The starting design is a 70-residue minibinder whose second and third helices lie against its target, large ribosomal subunit protein bL9 from an unclassified Spirochaetota bacterium. All structures here are models, and every effect on binding is a prediction drawn from them, not a measurement.

Target sequence: MKVILVKDIPELGEEGDVVDVRPGYARNYLFPKGLAVENNQFNQNRIKAQRKKFELKKIKKREEAIKLAEELSNLSINITASVAKNDKLFGAIHEADIAKALSDLGYTVEKKNIMLKDPIKALGVYKVPVKIYEDIKAELKVWVVKE

Starting binder: ERKRERFKLLKKKFENYIKKALEKLGEKKSPEEYKRYYAILDLLKEVKSEKELKNEASSFRIFIERLKKD

In silico complex, binder last:
Amino acid sequence: MKVILVKDIPELGEEGDVVDVRPGYARNYLFPKGLAVENNQFNQNRIKAQRKKFELKKIKKREEAIKLAEELSNLSINITASVAKNDKLFGAIHEADIAKALSDLGYTVEKKNIMLKDPIKALGVYKVPVKIYEDIKAELKVWVVKE
Amino acid sequence: ERKRERFKLLKKKFENYIKKALEKLGEKKSPEEYKRYYAILDLLKEVKSEKELKNEASSFRIFIERLKKD
């Protein structure tokens, strides 16, 4: 019996491979566990189309993420803050403050994706990595200026 | 190309401006503060485009102007 693998199975094959297996193995193990489907024209077309659609969507998302990362890496944002002695802030700048500054410029970035190691407590310029999509990150320049 | 040569020249001029501004500022700062501000120069050396250079130059000018106020 020929089946189409929907996952990599080390001793059997890779995802998308058509392999010949015992019918009992397919019916009692592979199909119930969602590891393979029957090798017929309907399943071949469905799996191929679904996989291609998913891959194209992922490629488009990566292209958009690369463009956004380049745009953000060219960006310079300014956050004003009140300072005490030695240009140290009375408070601190957190991910939320950076997210708000980005929002004011028209960029929607969630706080969890702003990779600030420590709250910013002094005036200066800081490189802050921002996660965009998968392994794509932007390097945002954050200027903390005296009010 | 001419664009690439212009960018290199502009970047060098801006780096020299930053050096002079920070040296003047550093005359009255602790060693720790002075070191923190010189990190600005290192970060700005990594600028890769004229658009980025203009943005960082504008931000640096504001930063220095605000810092001169008491």

The binder's I40, L44, F60 and F63 gather around W143, on a target strand. Helix 2 also reaches the target loop carrying N86 and D87, while helix 3 runs from target N74 to K146. Below, positions up to 70 are the binder's, and higher numbers are the target's. Each variant is compared with the reference, the best design so far.

Could R to N at position 36, I to W at 40, R to Y at 66 and L to N at 67 tighten the binder's hold? No, the predicted hold is far looser, with no reliable placement on the target. In the reference, R36 and R66 hydrogen-bond to the target backbone at N86 and K146, and I40 rests on V125 and W143. Any of the substitutions could be responsible.

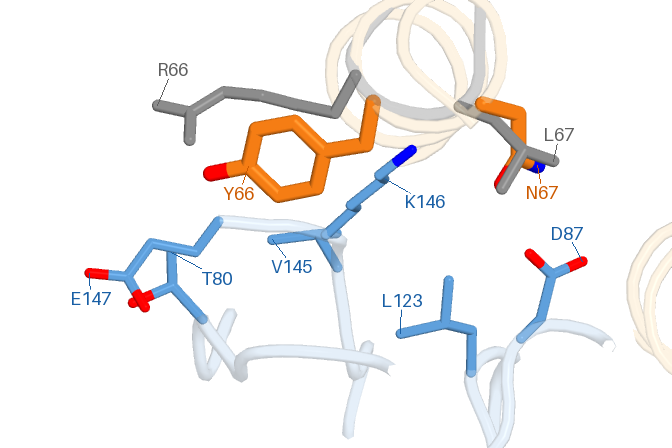
R to Y at 66 and L to N at 67, overlaid on the earlier pose near target L123, V145 and K146, with old side chains gray, new ones orange and target residues blue. Each close-up shows one of several predicted models, with close polar atoms joined by dashes; the text follows the consensus of the predictions, so the two can differ.

Weaker or stronger: the binder with E to D at position 33, L to Y at 43, S to G at 59 and F to M at 63? Much weaker, in the prediction, and its position is uncertain. The original F63 covers target L123, G124 and W143 through V145, and S59 hydrogen-bonds to S76 and N78. Losing the ring or the hydroxyl could be costly, but neither is tested alone here.

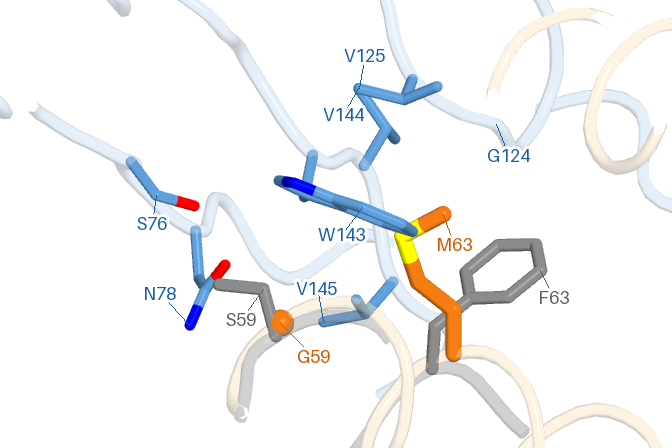
F to M at 63 and S to G at 59, overlaid on the earlier pose near target S76, N78 and W143.

Does binding rise after K to E at position 13? No, predicted binding stays about flat. Neither side chain on helix 1 keeps contact with the target, which may be why reversing the charge matters so little.

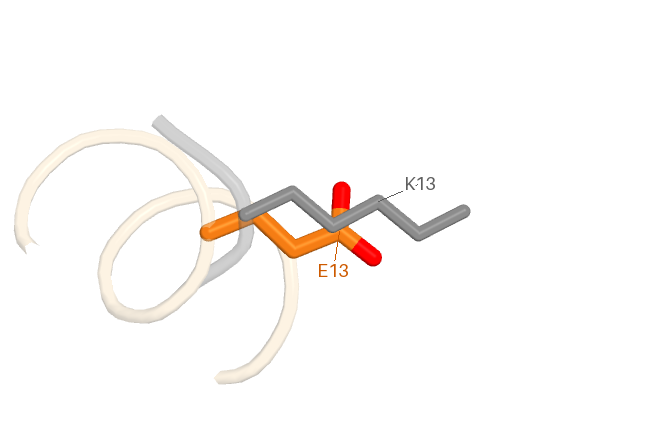
K to E at 13, with no target residue close enough to draw.

Could A to N at position 39 give a tighter hold? Yes, the modeled hold is tighter, and this variant becomes the reference. Neither residue at this helix 2 position touches the target consistently, so the contacts leave the gain unexplained.

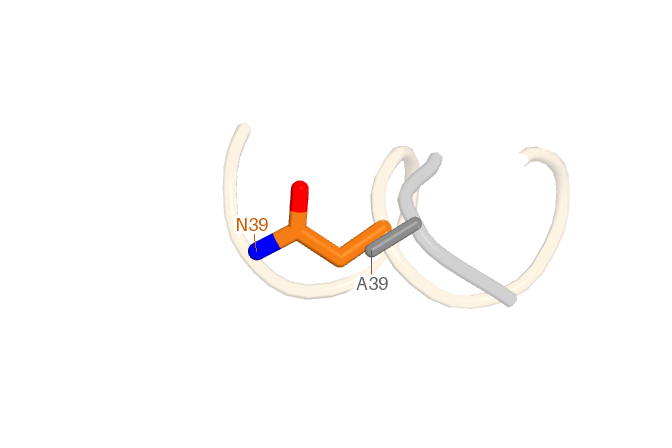
A to N at 39, with no target residue near enough to show.

Is the binder weaker or stronger with R to M at position 36? Weaker, by prediction. Arginine hydrogen-bonds to the backbone of target N86 and touches A122, whereas methionine only rests against D87 and L123. The binder's L44 also leaves W143. Nonpolar contact seems a poor substitute for arginine's polar tip at this loop.

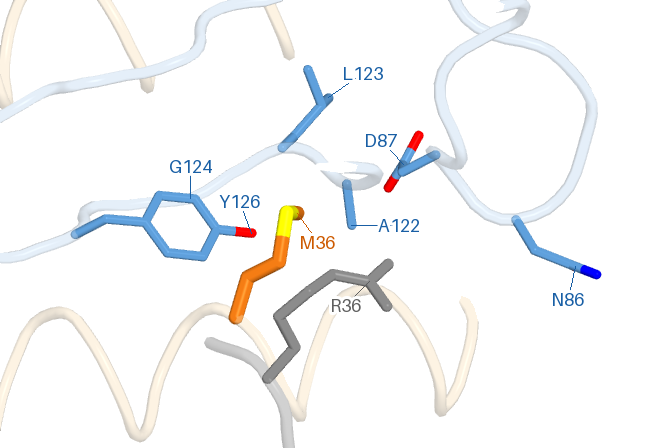
R to M at 36, beside target N86, D87, A122 and L123.

Does binding rise after F to Y at position 60? No, it is predicted to fall. Both rings lie on target W143, but the surroundings shift. Binder E56 gains a salt bridge to K141 and L43 moves from K127 to K141, while L44 loses W143 and S49 loses its hydrogen bond to N74. The added hydroxyl may fit poorly in this nonpolar cluster.

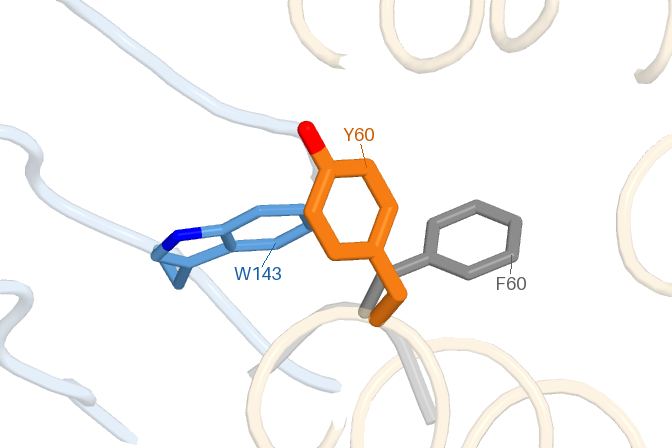
F to Y at 60, beside target W143.

Could S to D at position 59 strengthen the grip? No, the computed grip is far looser, and no dependable pose emerges. Serine hydrogen-bonds to target S76 and N78 while touching W143. Aspartate is larger, charged and unable to donate a side-chain hydrogen bond, so it probably suits this close approach badly.

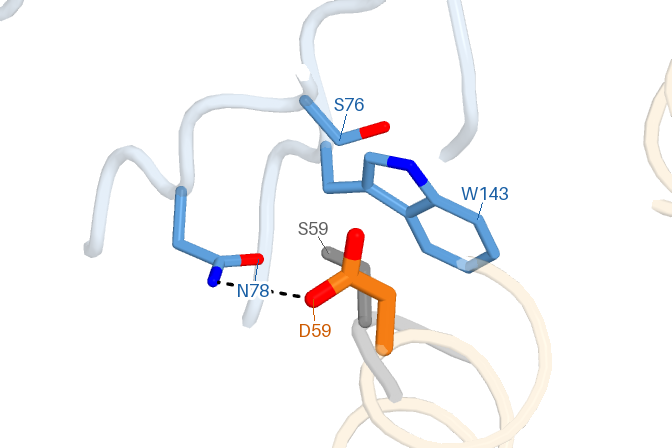
S to D at 59, near target S76, N78 and W143.

Weaker or stronger: the binder with E to Y at position 33? Stronger, in the model, making this the new reference. Glutamate touches target N86 but puts a negative charge near D87. Tyrosine lies against D87 instead, plausibly relieving that repulsion. The gain comes even though binder K29 trades its salt bridge with D87 for a place near the like-charged K146, R36 leaves A122 and L44 leaves W143.

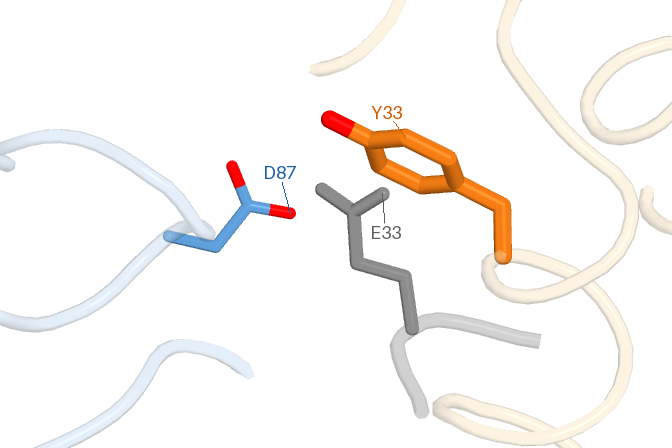
E to Y at 33 beside target D87, with the old binder overlaid on the new pose.

Does binding rise after L to I at position 43, E to V at 46, E to V at 52 and R to N at 66? No, predicted binding falls sharply, and the placement becomes unreliable. The valines remove the glutamates that pair with target K127 and K141, and asparagine is shorter than the arginine reaching K146. The blame cannot be divided among the substitutions.

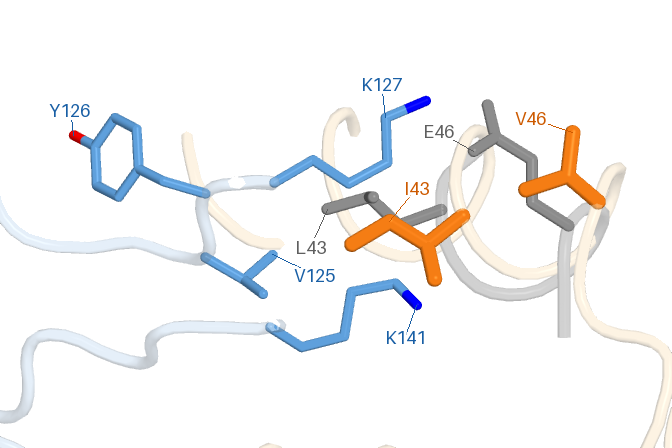
L to I at 43 and E to V at 46, overlaid on the earlier pose near target V125, K127 and K141.

Could L to E at position 67 give a tighter hold? No, a looser one is predicted. Leucine only grazes target D87, L123 and K146, and glutamate grazes just K146. Binder R36 gains contact with L123 and G124, but Y37 loses L123 and its hydrogen bond to D87. Leucine may matter by supporting its neighbors.

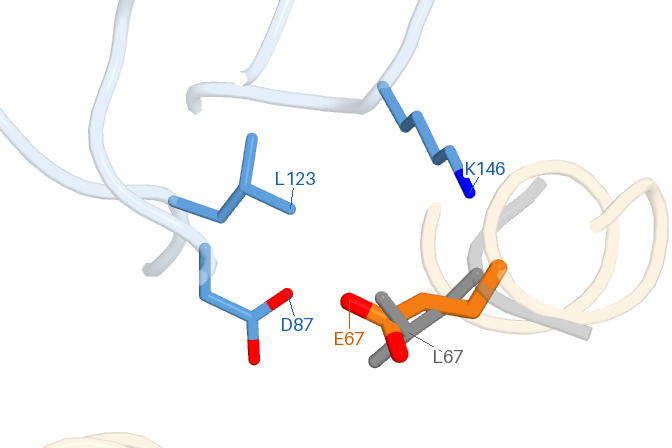
L to E at 67, near target D87, L123 and K146.

Weaker or stronger: the binder with S to N at position 49? Neither, as modeled. Both small polar residues hydrogen-bond from this binder loop to target N74, so they appear to do the same job.

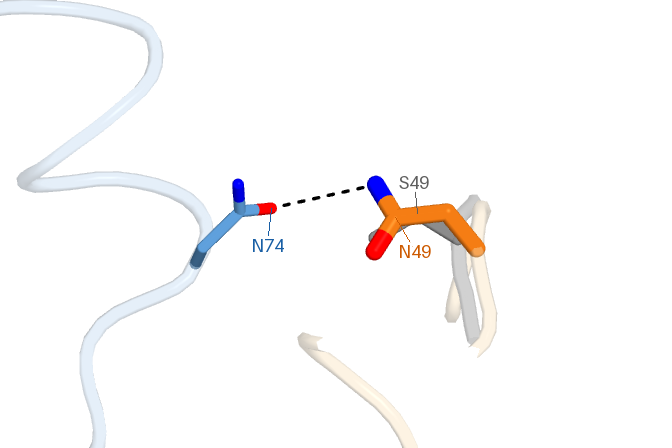
S to N at 49, beside target N74.

Does binding rise after Y to V at position 37? No, it drops steeply in the prediction. Tyrosine hydrogen-bonds to target D87 and lies across L123 and G124, while valine keeps no lasting contact, probably because it is too short. Farther away, binder S49 and E52 lose touch with N74.

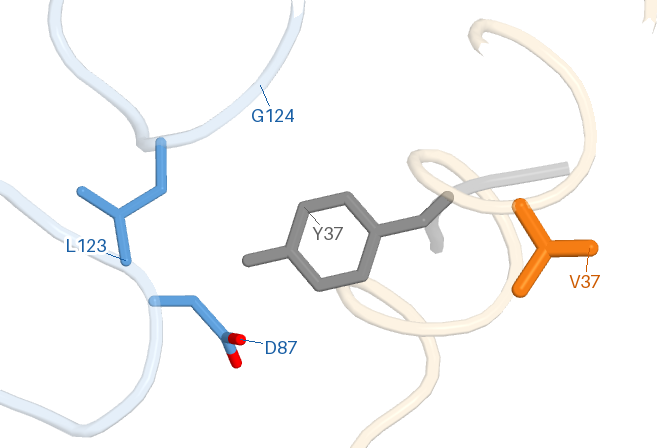
Y to V at 37, near target D87, L123 and G124.

Could L to N at position 67 tighten the hold? No, the expected hold is much looser. Asparagine only brushes target L123, binder F63 loses that residue, and S59 loses its hydrogen bond to S76. Together with the glutamate result, this suggests that a nonpolar, helix-favoring residue here steadies the interface indirectly.

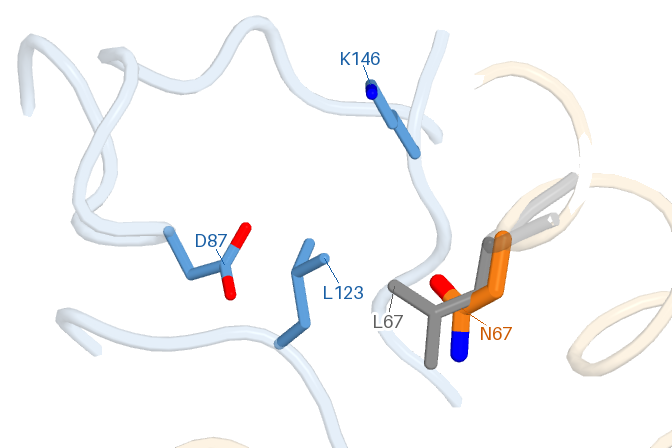
L to N at 67, near target D87, L123 and K146.

Is the binder weaker or stronger with R to H at position 36? The prediction is weaker. In the current reference, arginine touches target N86 and forms a salt bridge with D87. Histidine hydrogen-bonds to D87 and touches L123, which binder Y37 loses. Like methionine, it lacks arginine's combination of reach and steady positive charge, a likely reason both fall short.

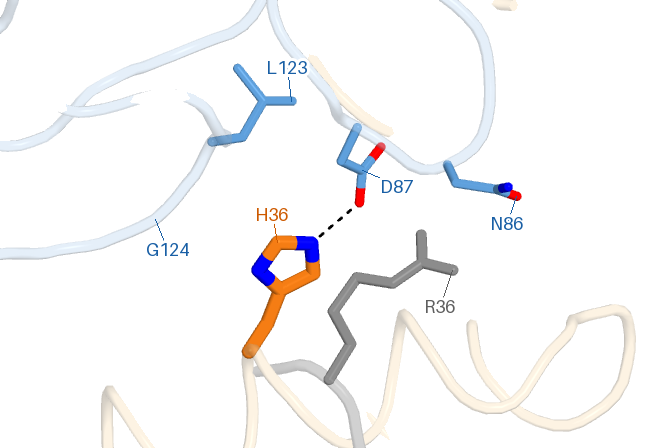
R to H at 36, beside target N86, D87 and L123.

Does binding rise after L to E at position 43, K to I at 51, E to F at 56 and K to R at 69? Yes, predicted binding rises, and all are carried into the reference. E43 keeps leucine's contacts with target V125 and K141, and I51 touches N74 as lysine did. F56 lies on W143, giving up glutamate's hydrogen bonds to S76 and W143 and its contact with K141. Binder S59 also loses its bond to S76. The backbone of R69 hydrogen-bonds to K146, which lysine only grazed. Aromatic packing on W143 may help, but no single substitution can be credited.

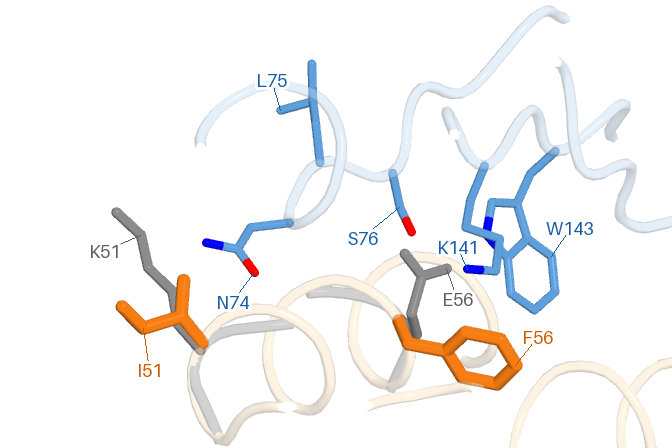
E to F at 56 and K to I at 51, near target N74, S76, K141 and W143.

Could E to L at position 52 give a tighter hold? No, the modeled hold is far looser. Both residues touch target N74, but only glutamate forms a salt bridge with K141. That charge pair appears important, consistent with the earlier variant carrying valine here.

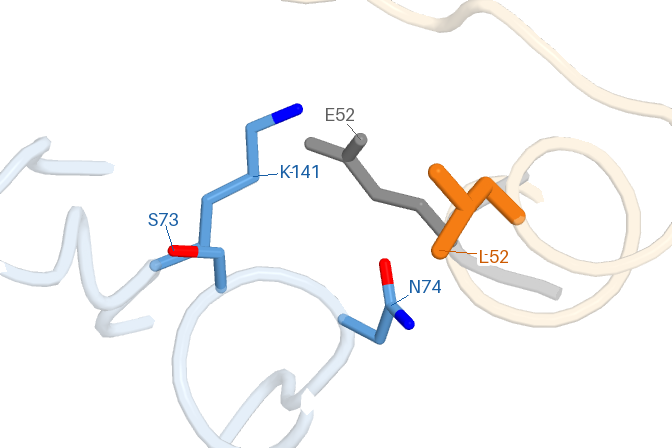
E to L at 52, near target S73, N74 and K141.

The best design overall carries Y33, N39, E43, I51, F56 and R69. It is predicted to bind far better than the start, with a confidently modeled interface.

Final binder: ERKRERFKLLKKKFENYIKKALEKLGEKKSPEYYKRYYNILDELKEVKSEIELKNFASSFRIFIERLKRD

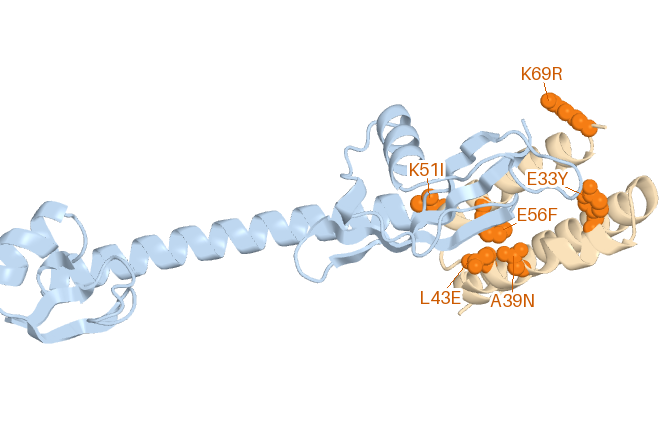
The whole final complex, with the target pale blue, the binder pale orange and side chains that differ from the start as orange spheres.

For this target, the predictions favor a nonpolar center around W143, supplied by binder I40, F56, F60 and F63, with phenylalanine preferred to tyrosine at 60. Beside it they favor a small, neutral S59 facing target N78, and an acidic E52 paired with K141. At the target's D87 loop, they favor a long, positive R36, a hydrogen-bonding Y37 and tyrosine at 33. Binder R66 and R69 meet target K146, though neither is tested alone. Serine or asparagine serves at 49, and asparagine at 39 helps for no evident reason. The models argue against an acid at 33 or 59, a short side chain at 37, a nonpolar one at 52, and a polar replacement for L67.